Substitutions in a minibinder against a Photobacterium leucine-rich repeat protein

The binder covers a run of neighboring strands and adjoining loops on a leucine-rich repeat domain-containing protein from Photobacterium. This surface mixes charged side chains with nonpolar and aromatic ones. All structures and outcomes here are computer predictions, with nothing measured at the bench.

The target sequence is: MKKVLSSILLFFGGLTLSGCAQHYAAISDIPFADANFKRCVILQGKAYSEQITELKCDGLHISKIKELSNFPNLQQLDLANNHLTQLDISHNPKLELLSVEHNQLSKLKTKYNKQLKVLNVSFNHLTSLDVRKNKELTYLNYSGNHIKDVDIKNNPNLLAPYDKTYVTNGPSN

The 66-residue starting binder is: QLPPFLFLFSSEEAKEMAELYKTNDDFRRDVESAIEAFRKSKGNEKSARALFYILRYLLFRARRRR

Predicted starting complex, target first:
Amino acid sequence: MKKVLSSILLFFGGLTLSGCAQHYAAISDIPFADANFKRCVILQGKAYSEQITELKCDGLHISKIKELSNFPNLQQLDLANNHLTQLDISHNPKLELLSVEHNQLSKLKTKYNKQLKVLNVSFNHLTSLDVRKNKELTYLNYSGNHIKDVDIKNNPNLLAPYDKTYVTNGPSN
Amino acid sequence: QLPPFLFLFSSEEAKEMAELYKTNDDFRRDVESAIEAFRKSKGNEKSARALFYILRYLLFRARRRR
């Protein structure tokens, strides 16, 4: 009896001590920073954050997201046509699809998203983009930013013409 | 004329893609562009996997509201 209770007390639920990231098991417990993002997540109809594998949150007037560490199984994320100025995806290692076009991002770090197949960051305020760790990438759109060039020598799975038709974003922005 | 990659999609996904191909000009144009890129590639497993992920993305994007 006491050994079982001691084991239970050593396993923390809810809040975690791993790397200062929040890991709420119940979606209802997540302290969302943006009501529109909260509404998008709740509309998935899941009780538990581990059940979230896909979020379609396009065109929802979302300005802030600080809660993605709660979704370790997230594979597909659509945040197109929102008002984001920053986005942290470093806690989403299973992410395969990210669409964030038409936001206000000035930077985006994708080095922890090694499963990423599709990346659309078009029409943001990026000045650089580092995809050297995204070796599985098949689609990349960075048009409509302030990026002169992206090093794609580590991205052998990019399919032409997408590889050849992406817009270089020189002074015409 | 959707190629054998349809076996990687569920029957519901394949039906939805066929309907979008008929009714959505942007979807049809982007699908045709992706298939053309695949035909111009070596047609190997790498290019086939790339085509699958691109088509999955195009379907995912087409499901956006208006």

Binder helix 4 supplies most of the starting contacts, with help from helix 3 and the C-terminal tail. Each step makes substitutions in the incumbent, the best design so far, and is compared with it.

Step 1 changes Y to V at position 57, and the variant is predicted to bind far more weakly. Binder Y57, in helix 4, packs against target L97, V118 and Y139 and hydrogen bonds to N120. With valine, no reliable binding arrangement emerges, probably because it has neither the ring's reach nor its hydroxyl. The incumbent stays.

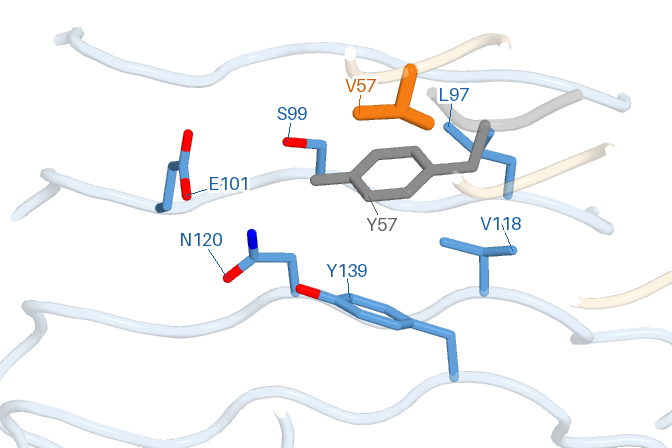
Y to V at position 57 near target L97, V118, N120 and Y139, with the old side chain gray, the new one orange and target residues blue. The close-ups each come from a single predicted structure, whose polar contacts are dashed; the text goes by what most predictions agree on, which may be fewer bonds.

Step 2 combines Y to F at position 53, I to L at position 54 and Y to W at position 57, all in helix 4. These are predicted to destabilize the complex and are dropped. Binder F53 still touches target K117, but L54 trades target L159 for Y139 and Y166. W57 keeps the tyrosine's packing partners while its hydrogen bond moves from target N120 to S99. The binder shifts, and its R64 loses a salt bridge to target D78. The bulkier ring may force that shift, though no substitution is isolated.

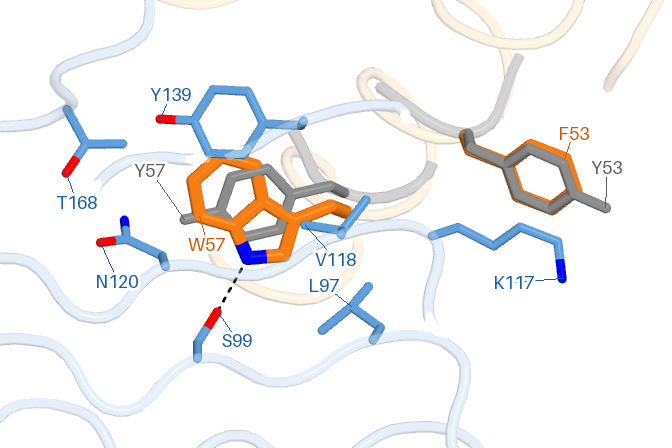
Y to W at position 57 and Y to F at position 53, with target L97, K117, V118, N120 and Y139.

Step 3 makes S to R at position 33, K to R at position 40 and N to D at position 44. The result is predicted to bind more tightly and becomes the incumbent. Binder R33, in helix 3, only grazes target T165 and Y166, while R40 and loop residue D44 make no lasting contact. Elsewhere, binder I54 gains target Y166, R61 and R63 gain backbone hydrogen bonds with target K56, and R64 lets go of target D58, D78 and S99. The benefit may be indirect and belongs to the trio together.

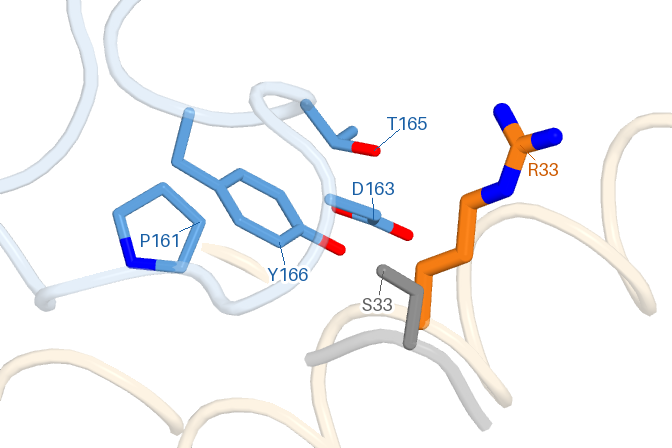
S to R at position 33, with target P161, D163, T165 and Y166.

Step 4 brings A to P at position 34, Y to Q at position 53 and R to Q at position 66. Weaker binding is predicted, so none is kept. Binder P34 still packs against target Y166 but loses alanine's backbone hydrogen bond to it, and proline, lacking an amide hydrogen, could also disturb helix 3. Q53 touches target K117 and T138, and the tail's tip still just brushes target L43. Binder F60 also loses its backbone hydrogen bond with target K56.

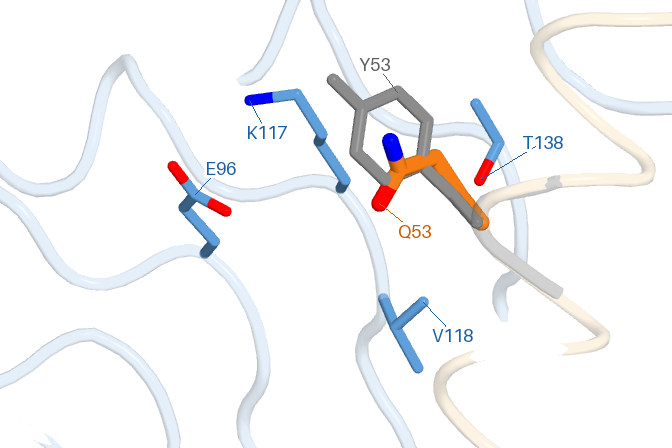
Y to Q at position 53, with target E96, K117, V118 and T138.

Step 5, A to V at position 37, leaves predicted binding about the same. Both side chains pack from helix 3 against target L159 and Y166, so there seems to be room for valine but no reward. The incumbent keeps alanine.

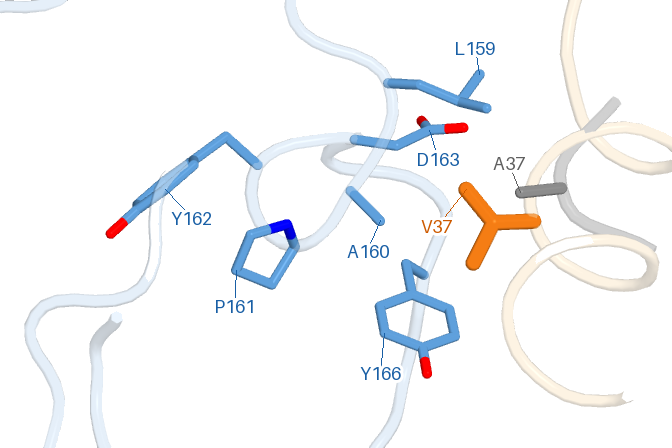
A to V at position 37, with target L159, A160 and Y166.

Step 6 takes D to N at position 30, Y to E at position 53 and L to F at position 58. Predicted stability hardly moves, and the set is not adopted. Binder E53 forms a salt bridge with target K117, F58 reaches target Y139, and N30 loses a faint touch on target Y166. The added contacts bring no net gain, perhaps because an exposed salt bridge must compete with water.

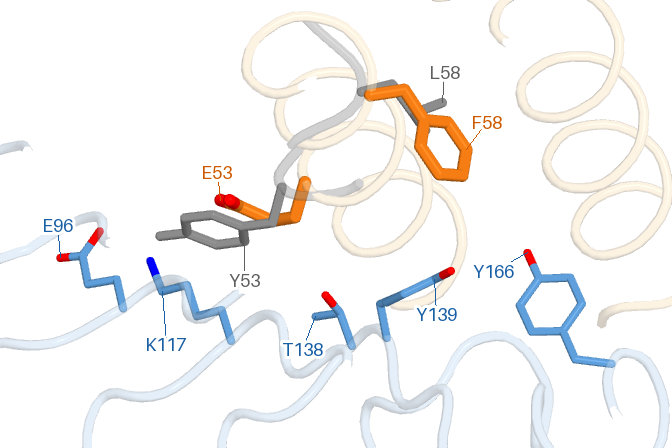
Y to E at position 53 and L to F at position 58, with target K117, T138 and Y139.

Step 7 introduces R to I at position 40, S to Y at position 47 and R to W at position 63, which are predicted to destabilize the complex. Binder I40 and Y47 gain packing on target P161 and L159, respectively. In the tail, however, W63 loses the arginine's backbone hydrogen bond and packing with target K56, and binder K46 leaves target N157. Those losses may outweigh the new nonpolar contacts. The incumbent stands.

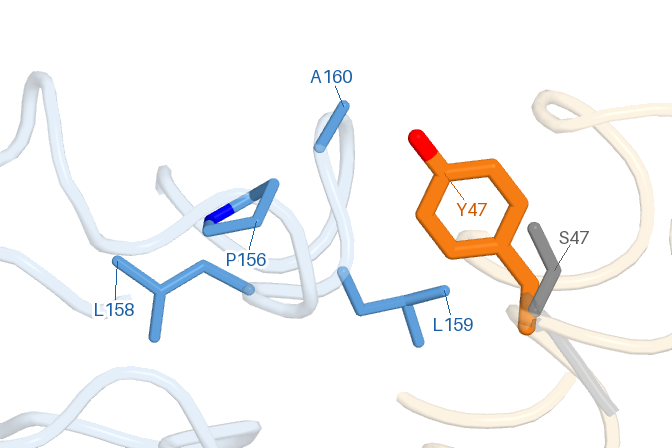
S to Y at position 47, with target P156, L158, L159 and A160.

With K to L at position 46, step 8 is predicted to bind more weakly. Binder K46, early in helix 4, lies against target N157, which leucine scarcely reaches, and binder I54 loses target Y166. A long, flexible side chain with a polar tip probably suits this polar loop residue better. Lysine stays.

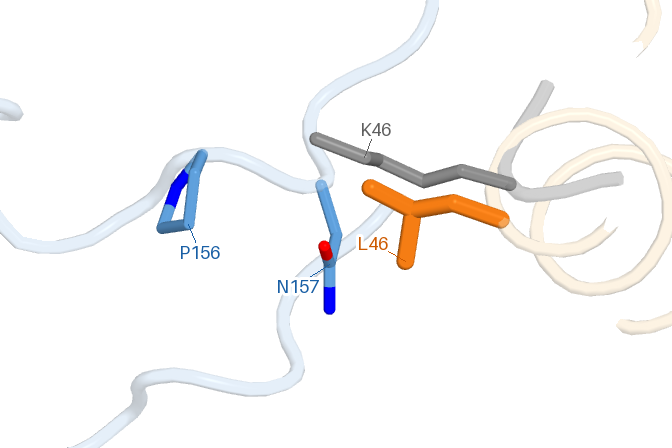
K to L at position 46, with target P156 and N157.

Step 9 changes K to Y at position 46, R to I at position 64 and R to A at position 65. This variant is also predicted to bind more weakly and is discarded. Like leucine, binder Y46 hardly meets target N157, while position 64 only skims target K56 either way. Binder R65 packs against target K56, C57 and L60, with a salt bridge and a hydrogen bond to D58, and alanine gives up nearly all of that. Positions 46 and 65 are both plausible causes.

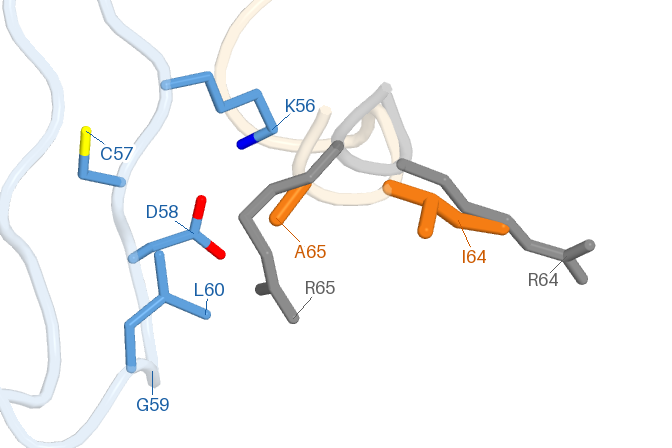
R to A at position 65 and R to I at position 64, with target K56, C57, D58 and L60.

Step 10 combines R to I at position 40, I to H at position 54 and Y to Q at position 57. They are predicted to destabilize the complex severely, and the incumbent remains. In it, binder I54 packs against target Y139, L159 and Y166, next to the patch under Y57. The variant has no dependable placement, plausibly because polar side chains replace both of these packing residues. That agrees with step 1, without separating the substitutions.

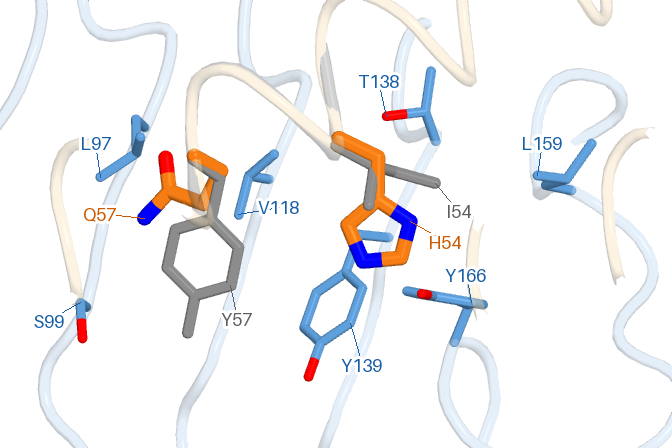
Y to Q at position 57 and I to H at position 54, laid onto the incumbent's pose, with target L97, V118, Y139 and L159.

Step 11 is F to D at position 60, and much weaker binding is predicted. Binder F60, late in helix 4, rests on target E54, K56, Q76, D78 and L97, with a backbone hydrogen bond to K56. Aspartate yields no credible bound arrangement. It removes the ring and would put negative charge near target E54 and D78, likely causing repulsion. Phenylalanine stays.

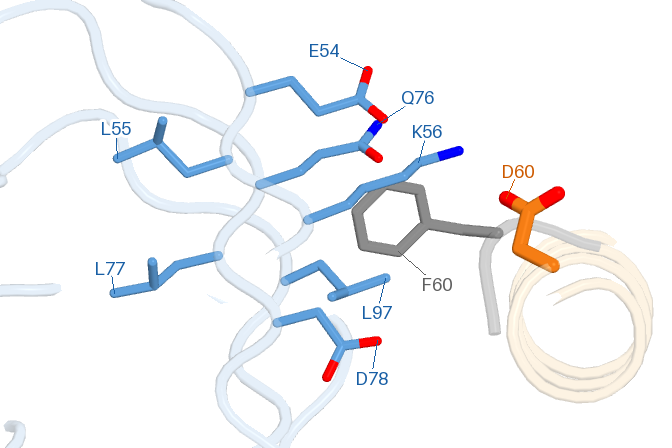
F to D at position 60, with target E54, K56, Q76, D78 and L97.

Step 12, F to A at position 60, is predicted to bind more weakly and is rejected. Alanine makes no stable contact, and binder R56 loses its salt bridge to target E96. New salt bridges from binder R64 to target D78 and E101 do not make up the difference. Since this loss is smaller than with aspartate, the ring appears valuable in itself, with negative charge an extra penalty.

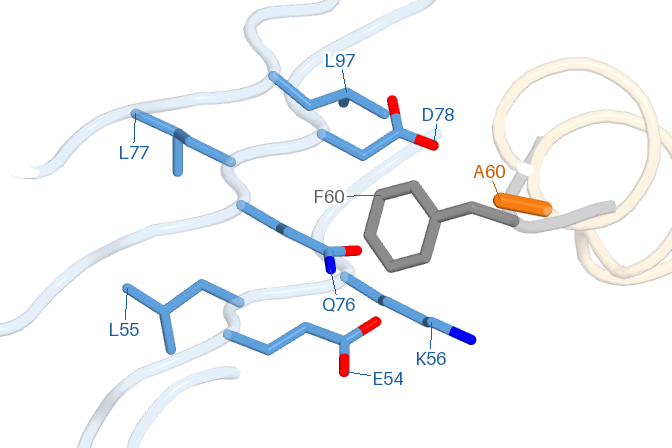
F to A at position 60, with target E54, K56, Q76, D78 and L97.

In step 13, R to Y at position 33 is predicted to destabilize the complex. Tyrosine packs against target Y166, which arginine only grazes, but the far end of the interface rearranges. Binder R61, R63 and R65 lose contacts with target K56 as R64 returns to target D58 and D78. The local gain may come at the tail's expense, and arginine is retained.

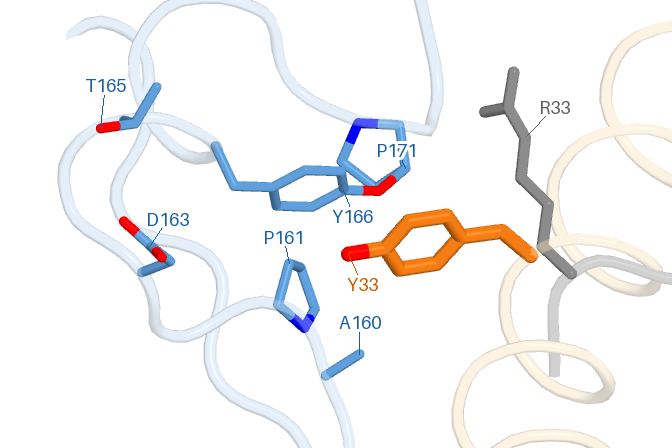
R to Y at position 33, with target P161, D163, T165 and Y166.

Step 14, R to K at position 33, makes essentially no difference to predicted binding. Lysine has no persistent target contact, so arginine's light touch on target T165 and Y166 seems dispensable. A flexible, positive side chain may be enough here. The incumbent is unchanged.

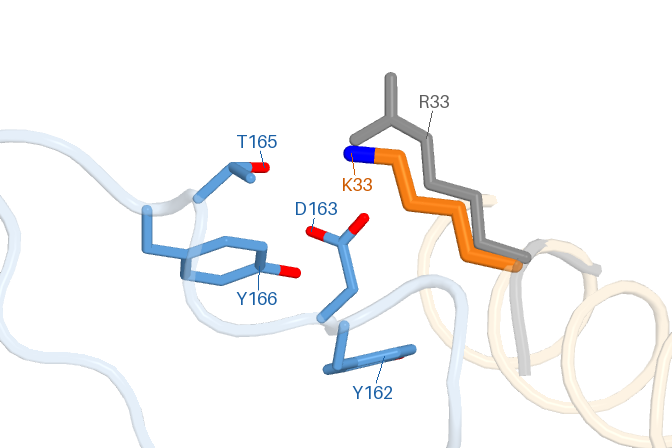
R to K at position 33, with target D163, T165 and Y166.

Step 15 makes P to E at position 3, S to M at position 47 and R to K at position 61. Together they are predicted to stabilize the complex, giving a new incumbent. Binder E3, in helix 1, makes no lasting contact. M47 packs against target N157 and L159, where serine barely reached L159. K61 keeps the backbone hydrogen bond with target K56 and adds salt bridges to D78 and E101 and a hydrogen bond to S99. Either helix 4 substitution could help, although binder F60 and R63 lose their hydrogen bonds with target K56.

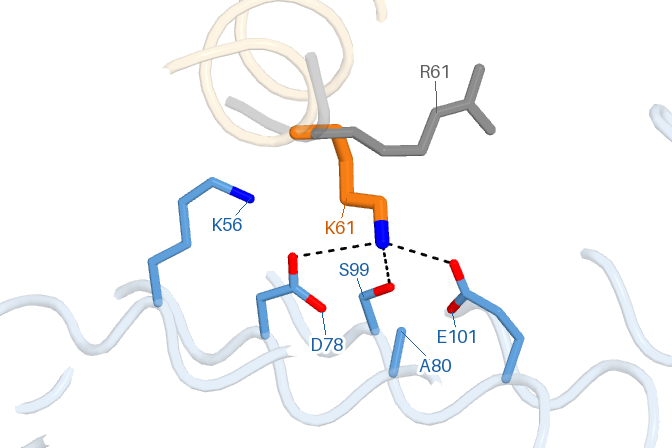
R to K at position 61, with target K56, D78, S99 and E101.

Step 16 changes A to F at position 62, and the variant is predicted to bind more tightly, replacing the incumbent. The new ring, at the end of helix 4, only brushes target K56. Binder F60 regains its backbone hydrogen bond with that residue and R63 packs against it, while K61 loses target D78 and S99. Direct contact explains little, so the ring may act by adjusting the helix end.

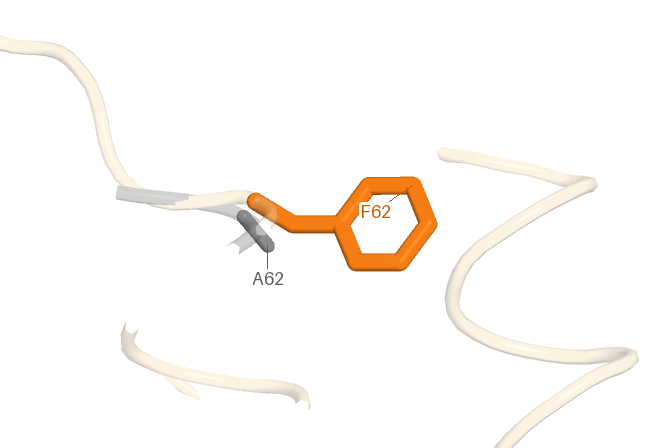
A to F at position 62, with no target residue close enough to draw.

The best design carries the substitutions from steps 3, 15 and 16 and is predicted to bind far more tightly than the start: QLEPFLFLFSSEEAKEMAELYKTNDDFRRDVERAIEAFRRSKGDEKMARALFYILRYLLFKFRRRR

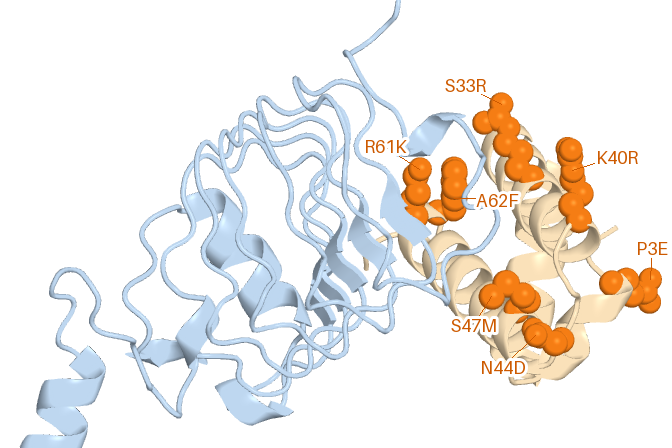
The final complex, with the target pale blue, the binder pale orange and side chains that differ from the start as orange spheres.

For this target, the predictions favor a binder anchored by aromatic residues on helix 4: tyrosine at 57 against target L97, V118, Y139 and N120, and phenylalanine at 60 across target K56, Q76 and L97. Nonpolar binder residues cover target L159, with alanine or valine at 37 and, on less direct evidence, methionine at 47 and isoleucine at 54. Lysine is favored at 46 beside target N157, and phenylalanine at 62 despite its slight contact. Positive binder residues meet the acidic sites, R56 at target E96, K61 at E101 and R65 at D58, though none is tested alone. The predictions argue against shrinking either anchor, placing an acid at 60, or using leucine at 46 or tyrosine at 33. Added contacts are best judged together with what they displace elsewhere.